The target is a response regulator from Rhodanobacteraceae.

Target sequence: MTIAGKETAAGSAKDRALVVDDCADLRKLFCLMLDELGFDAIEAANAHVALAILDTAGPFDLLLTDVTMPGSIDGSLLASMAMRRYPGMAIVVTTALPGESLEALPEEIALLPKPFYLTELASYIERARGRSSGAPPR

Starting binder: MSLLEKVKELAEKYAGDRDGFVLAYFAMVFVEAAERHKAHRKSKKIKRLARSLLKLIKRMGKDYGFDDDDFDEVFDLIFKAAKA

The two are predicted to dock like this:
Amino acid sequence: MTIAGKETAAGSAKDRALVVDDCADLRKLFCLMLDELGFDAIEAANAHVALAILDTAGPFDLLLTDVTMPGSIDGSLLASMAMRRYPGMAIVVTTALPGESLEALPEEIALLPKPFYLTELASYIERARGRSSGAPPR
Amino acid sequence: MSLLEKVKELAEKYAGDRDGFVLAYFAMVFVEAAERHKAHRKSKKIKRLARSLLKLIKRMGKDYGFDDDDFDEVFDLIFKAAKA
């Protein structure tokens, strides 16, 4: 009895992403963009749910979170907590507020203003991956 | 001005109106995907993305009920481009 074929299927899994935004339509848009970029995305409407997902369904390769969300934990705090707990995970934080100061946000975390193109999202993800992997800057 | 630039300006115009911003944002990403399909990458993935975005744009335009000439002009161009 041969079972060799089942191991090759496990090696083709997509990267995993967690999308955090309080707007359901934007979450759906971002999931579609991430699918094009090779990610299987899971959604969270707020940081509390996102933390639960990170703890129970991880590991994730990418966290994409909005800065401003209702609740006791905003996106910058979520990103800081996730970076400490999952240092190898790429983190991109998005904002709709041009010129917003995010002094509490660690400098390692890329900030991507809305609206952004698919190509811009791809670029920010690769830069975030470069930082998390320790790859030298180009 | 290109359609891509026009839809991005529309999204920026509606930055303070959540429904308008979301709709223009979907349109912006759709135009980007459609242009990549036509000019540089004629892949099934980009085509599928563009089609998924178009379905959502049509639903959202109907649901939000926008009566704005800028949106009408952009959507006319998007729908004509989708038939090509």

All structures and binding outcomes here are computed, not measured.

## Round 1

What effect do Phe21 to Glu and Val29 to Ile have on binding?

Prediction: Binding suffers badly, and the starting design remains the reference. Binder Phe21 normally rests on target Pro115, and Val29 on target Leu29 and Met33, but the variant finds no reliable binding position. A charge may fit this nonpolar surface poorly, though either replacement could be responsible.

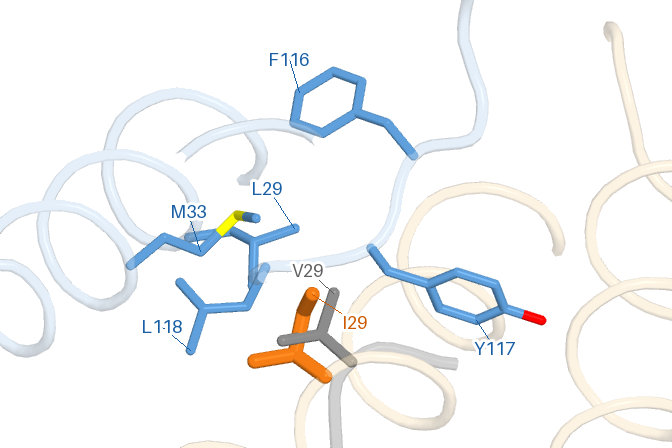
Val29 to Ile near target Leu29 and Met33, with the old side chain gray, the new one orange and target residues blue. In every panel, a dashed line is a polar contact in that particular model; the description keeps to bonds found in a majority of the models.

## Round 2

Is binding diminished with Leu4 to Val and Phe21 to Thr?

Prediction: Yes, greatly. In the reference, these binder residues cover target Tyr117 and Pro115, respectively. No convincing complex forms, perhaps because the shorter side chains cannot reach that loop.

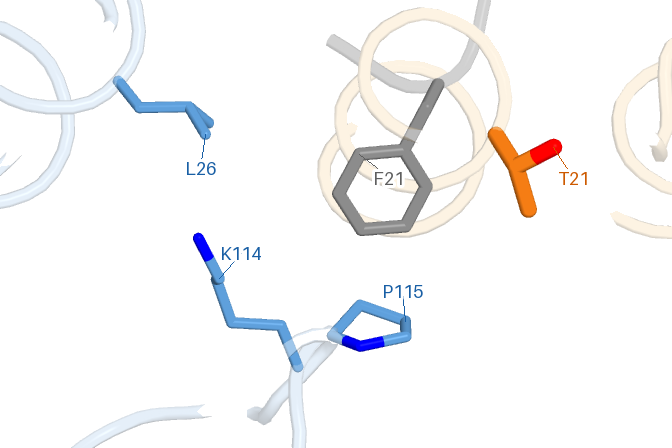
Phe21 to Thr beside target Leu26, Lys114 and Pro115.

## Round 3

Would Ala11 to Thr, Leu49 to Lys and Arg59 to Glu hurt the binder's grip?

Prediction: Yes, severely. In the reference, Ala11 touches target Pro115, Leu49 lies against target Leu32 and Glu36, and Arg59 has no stable partner. The variant cannot be placed with confidence. Lysine may spoil a hydrophobic contact, but its part cannot be separated from the others.

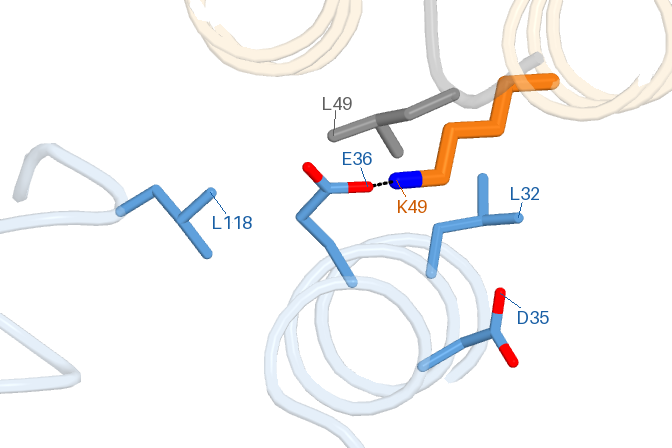
Leu49 to Lys near target Leu32, Asp35, Glu36 and Leu118.

## Round 4

How is binding affected by Leu4 to Gln, Val22 to Ile and Met28 to Phe?

Prediction: Very negatively. The original residues meet the target at Tyr117 (Leu4), Asp25 and Leu26 (Val22), and Pro115 through Tyr117 (Met28). No dependable arrangement survives. A rigid ring may fit less well than flexible methionine, or the polar glutamine may cost packing.

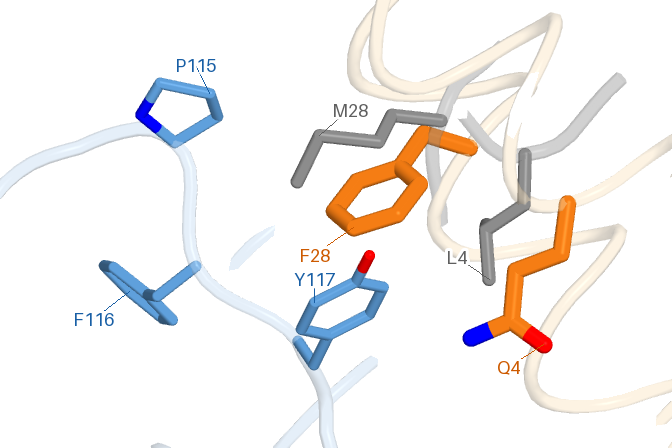
Met28 to Phe and Leu4 to Gln by target Pro115, Phe116 and Tyr117.

## Round 5

How do Phe21 to Asn and Tyr25 to Thr rate as modifications?

Prediction: Very harmful, most likely. Binder Tyr25 nestles among target Leu26, Leu29, Phe30 and Lys114 through Phe116, hydrogen bonding to the Phe116 backbone, while Phe21 covers target Pro115. Removing both rings presumably hollows out the interface, and no credible complex emerges.

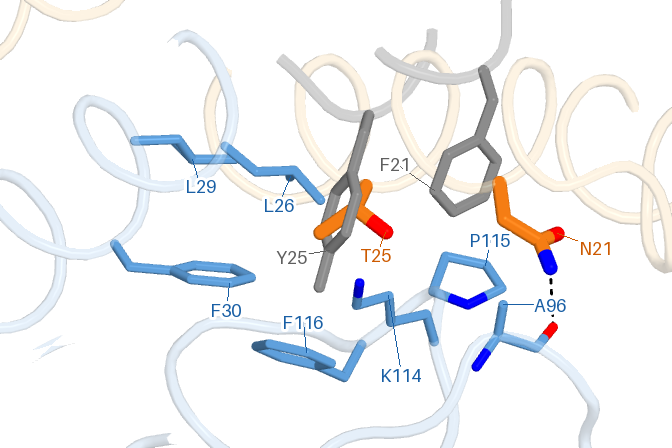
Tyr25 to Thr and Phe21 to Asn among target Leu26, Phe30, Pro115 and Phe116.

## Round 6

Do Tyr25 to Phe and Lys45 to Arg damage the interface?

Prediction: No, binding likely benefits, and this pair becomes the reference. Phe25 gives up the hydrogen bond but keeps tyrosine's packing. Where Lys45 simply leaned on target Glu36, Arg45 forms a salt bridge with it and hydrogen bonds to the target backbone at Asp35 and Glu36. Those polar contacts plausibly contribute, although the replacements are only tested together.

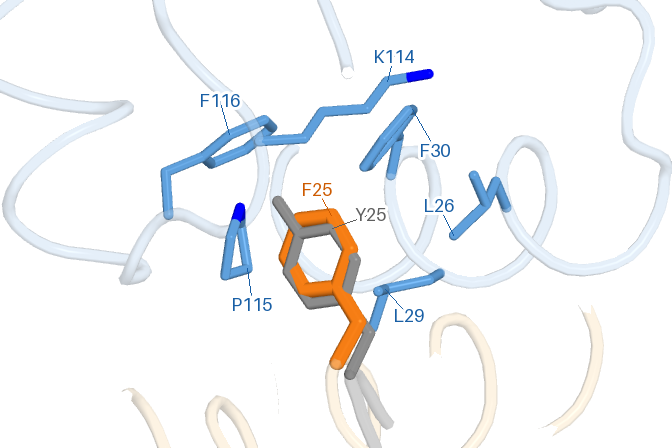
Tyr25 to Phe among target Leu26, Leu29, Phe30 and Phe116.

## Round 7

What do Ala11 to Val and Val29 to Ile do to binding?

Prediction: Binding suffers, so the reference stands. Val11 still touches target Pro115, and Ile29 adds target Tyr117 to valine's contacts. However, the binder's first helix loses Leu4's backbone hydrogen bond to target Tyr117, Lys8's salt bridge to target Glu120, and Glu12's contact with Pro115. The added bulk may nudge that helix away.

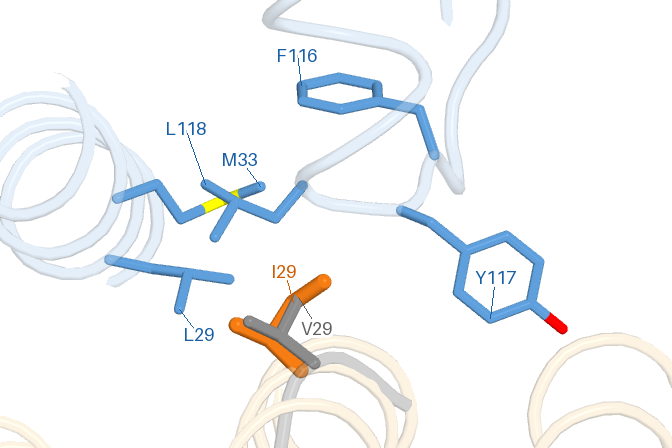
Val29 to Ile near target Leu29, Met33 and Tyr117.

## Round 8

Does the variant with Phe25 to Trp and Ile46 to Arg bind less well?

Prediction: Yes, binding is diminished, and the pair is dropped. Trp25 keeps the packing and restores the hydrogen bond to target Phe116. Arg46 adds a salt bridge to target Glu36, which isoleucine only touched. Yet binder Lys8 loses target Glu120, and Ala11 and Glu12 leave target Pro115, which may outweigh those gains.

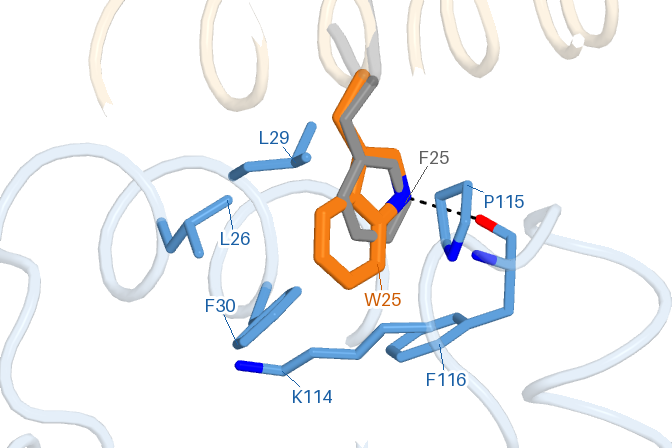
Phe25 to Trp among target Leu26, Phe30, Pro115 and Phe116.

## Round 9

Would Phe25 to Trp with Leu56 to Glu weaken binding?

Prediction: No, it should help, and this becomes the reference. Trp25 again fills the hydrophobic pocket while its ring NH can bond to the target's Phe116 backbone. Leu56 only grazed target Leu32, whereas Glu56 forms a salt bridge with target Lys28. Given round 8, tryptophan's effect seems to depend on the accompanying replacement.

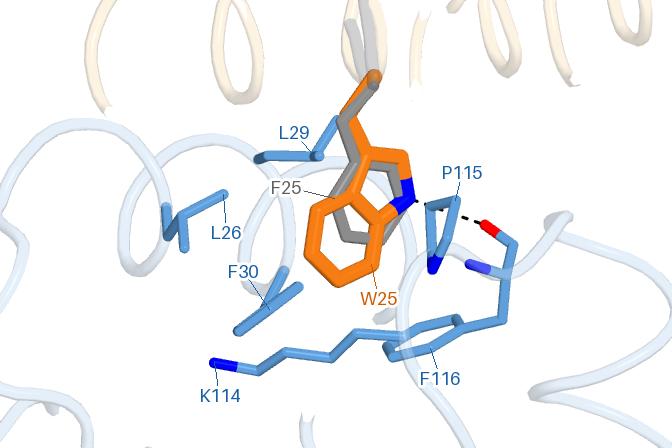
Phe25 to Trp beside target Leu29, Lys114 and Phe116.

## Round 10

How does binding respond to Ile46 to Arg and Met60 to Arg?

Prediction: It hardly changes, and the reference stays. Arg46 trades packing on target Glu36 for a salt bridge, while binder Arg45 loses its hydrogen bond to that residue's backbone. Arg60 gives up methionine's contact with target Asp25 despite their opposite charges. Gains and losses may cancel.

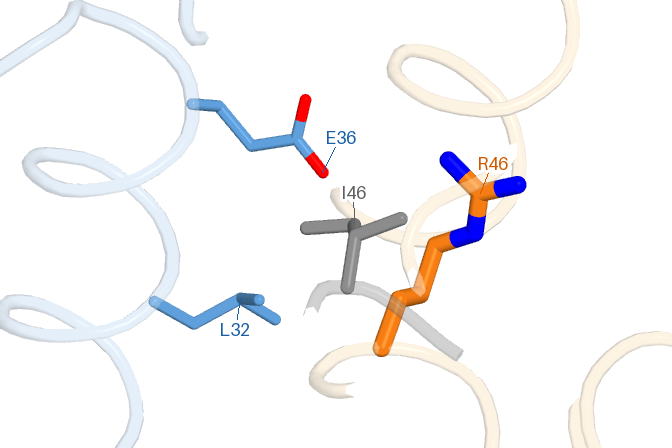
Ile46 to Arg near target Leu32 and Glu36, with the old binder overlaid on the new pose.

## Round 11

How should we rate Arg18 to Phe with Glu32 to Ile?

Prediction: Most likely very harmful. In the reference, Arg18 forms a salt bridge with target Asp22 and touches Cys23. Glu32 lies against target Tyr117 and Leu118, hydrogen bonding to the Leu118 and Thr119 backbone and the Thr119 side chain. Hydrophobic side chains cannot supply those bonds, which may be why the variant has no trustworthy placement.

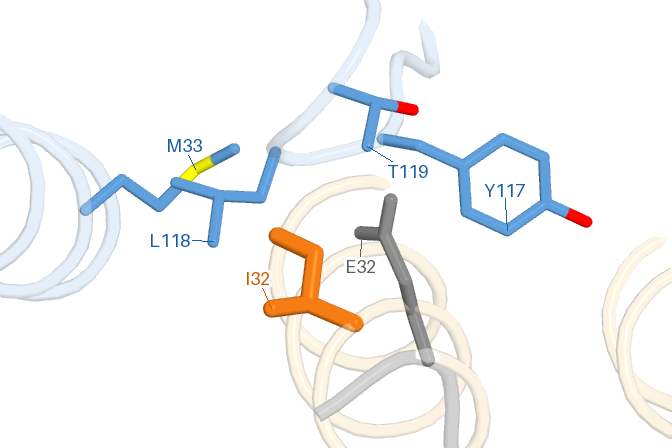
Glu32 to Ile near target Tyr117, Leu118 and Thr119, with the variant overlaid on the earlier design's pose.

## Round 12

Is the interface damaged by Leu4 to Asp, Ala11 to Asp and Arg18 to Lys?

Prediction: Yes, binding likely suffers. The aspartates lose the contacts with target Tyr117 and Pro115, probably because carboxylates favor water over these rings. Lys18 keeps target Cys23 but not the salt bridge to Asp22. Binder Lys8 also lets go of target Tyr117 and Glu120.

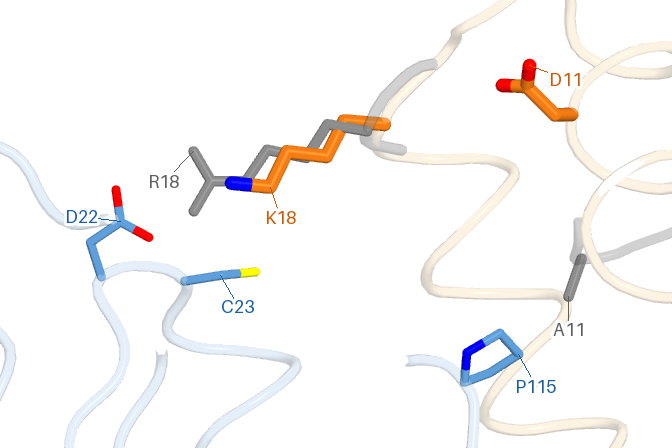
Arg18 to Lys and Ala11 to Asp near target Asp22, Cys23 and Pro115.

## Round 13

What is the effect of Ala15 to Arg, Leu49 to Phe and Gly61 to Ala?

Prediction: Binding improves, and all three enter the reference. Ala15, in a binder loop, had no lasting contact. Arg15 reaches target Pro98 and hydrogen bonds to the target backbone at Ala96 and Lys114. Phe49 keeps leucine's contacts and extends to target Met33 and Leu118, while position 61 stays off the interface. The longer reach at 15 and 49 may explain the gain, though neither is tested alone.

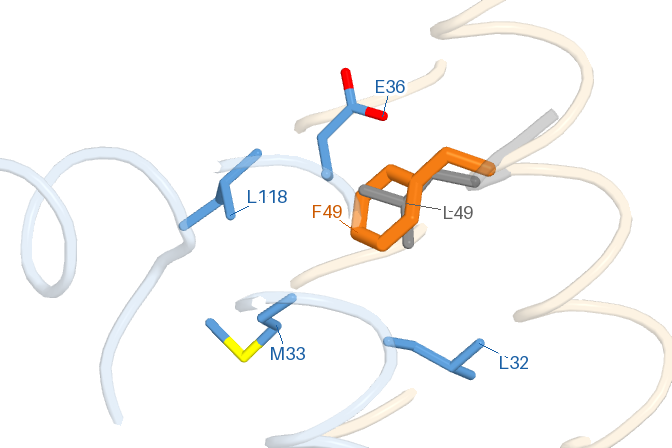
Leu49 to Phe among target Leu32, Met33, Glu36 and Leu118.

## Round 14

Is binding reduced by Lys6 to Glu and Ile46 to Arg?

Prediction: No, it is about the same, so the reference is kept. Position 6 has no steady target contact with either residue, and position 46 now only brushes target Glu36 either way. Binder Glu56 loses its salt bridge to target Lys28 without evident cost.

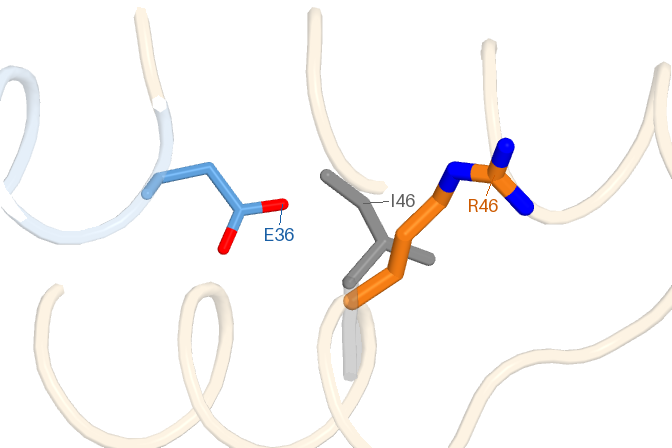
Ile46 to Arg beside target Glu36.

## Round 15

Would Phe21 to His and Arg59 to Asn hurt binding?

Prediction: Yes, they should hurt. His21 keeps target Pro115 but loses the contact that phenylalanine now makes with Lys114. Asn59 drops the salt bridge that Arg59 has by now formed with target Asp25. Either loss could matter, though every variant lacking Phe21 fares worse than its reference.

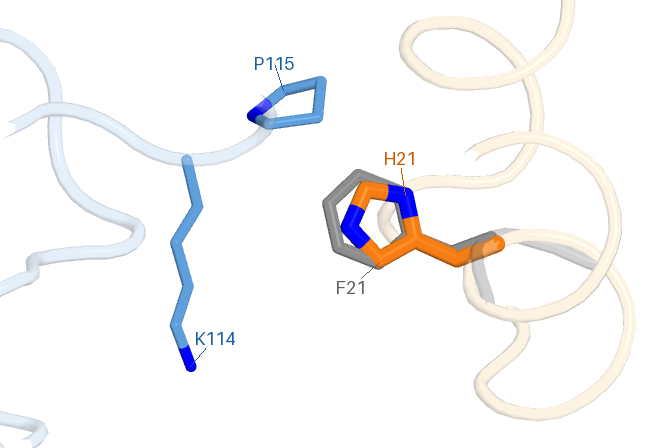
Phe21 to His beside target Lys114 and Pro115.

## Round 16

How is binding affected by Lys8 to Arg and Ile46 to Arg?

Prediction: It isn't, really, and neither is kept. Arg8 preserves lysine's contacts with target Tyr117 and Glu120 and adds a hydrogen bond to the Pro115 backbone. Arg46 remains marginal. Binder Arg45 comes near the like charge of target Lys14, possibly offsetting any gain.

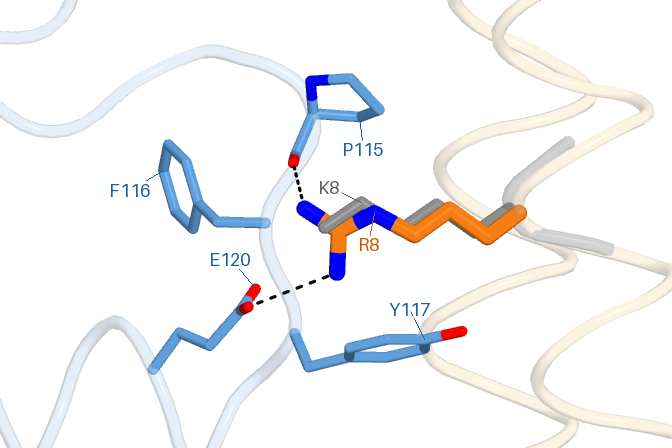
Lys8 to Arg near target Pro115, Tyr117 and Glu120.

## Round 17

How do Lys8 to Arg and Val22 to Ala rate?

Prediction: Neutral, most likely, leaving the reference in place. Arg8 makes the same extra hydrogen bond, but Ala22 only skims target Leu26, where valine packed. Binder Asp19 also approaches the like charge of target Asp25. These small changes may balance out.

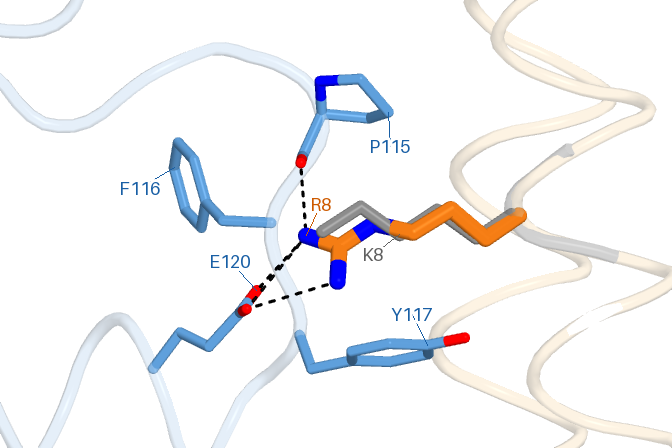
Lys8 to Arg beside target Pro115, Phe116, Tyr117 and Glu120.

## Round 18

Do Trp25 to Phe and Val29 to Ile harm the interface?

Prediction: No, binding likely holds, and the reference is unchanged. Phe25 retains the packing without the hydrogen bond to target Phe116. Ile29 adds target Tyr117, and binder Lys8 and Ala11 settle against target Pro115. Extra packing may compensate, and isoleucine is evidently tolerated in this setting.

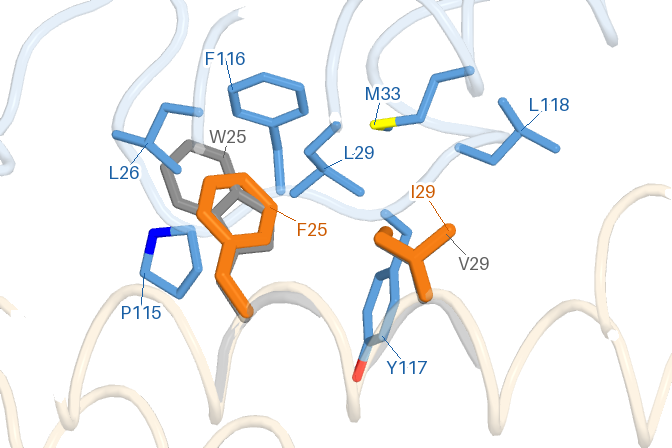
Trp25 to Phe and Val29 to Ile near target Leu29, Met33, Phe116 and Tyr117.

## What this target wants

The best design comes from round 13 and carries Arg15, Trp25, Arg45, Phe49, Glu56 and Ala61. It is predicted to bind far better than the start, with a confidently modelled interface.

Final binder: MSLLEKVKELAEKYRGDRDGFVLAWFAMVFVEAAERHKAHRKSKRIKRFARSLLKEIKRMAKDYGFDDDDFDEVFDLIFKAAKA

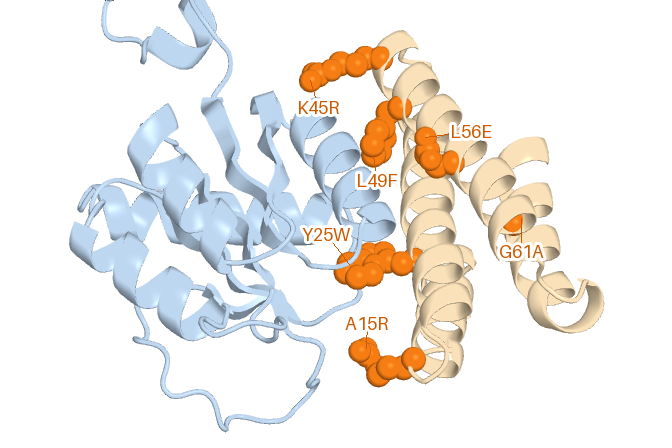
The final complex, with the target pale blue, the binder pale orange and side chains that differ from the start as orange spheres.

The predictions favor a hydrophobic center, with an aromatic ring at binder position 25 between the target's Leu26 to Phe30 helix segment and its Lys114 to Phe116 loop. The ring's hydrogen bond appears optional. Around it, binder Leu4, Phe21, Met28, Val29 and Phe49 cover largely nonpolar target surface.

At the rim, they favor matched polar groups: binder Glu32 and Arg15 bonding to target backbone, Arg45 facing target Glu36, Glu56 facing target Lys28, Arg59 facing target Asp25, and Lys or Arg at position 8 facing target Glu120.

Since replacements always come in groups, the cautions are inferences. The predictions disfavor small or polar residues at binder position 21, losing the ring at 25, acids at 4 and 11, and hydrophobic residues at 18 and 32 together. No variant with arginine at 46 comes out ahead, suggesting that an extra salt bridge helps little if established contacts slip.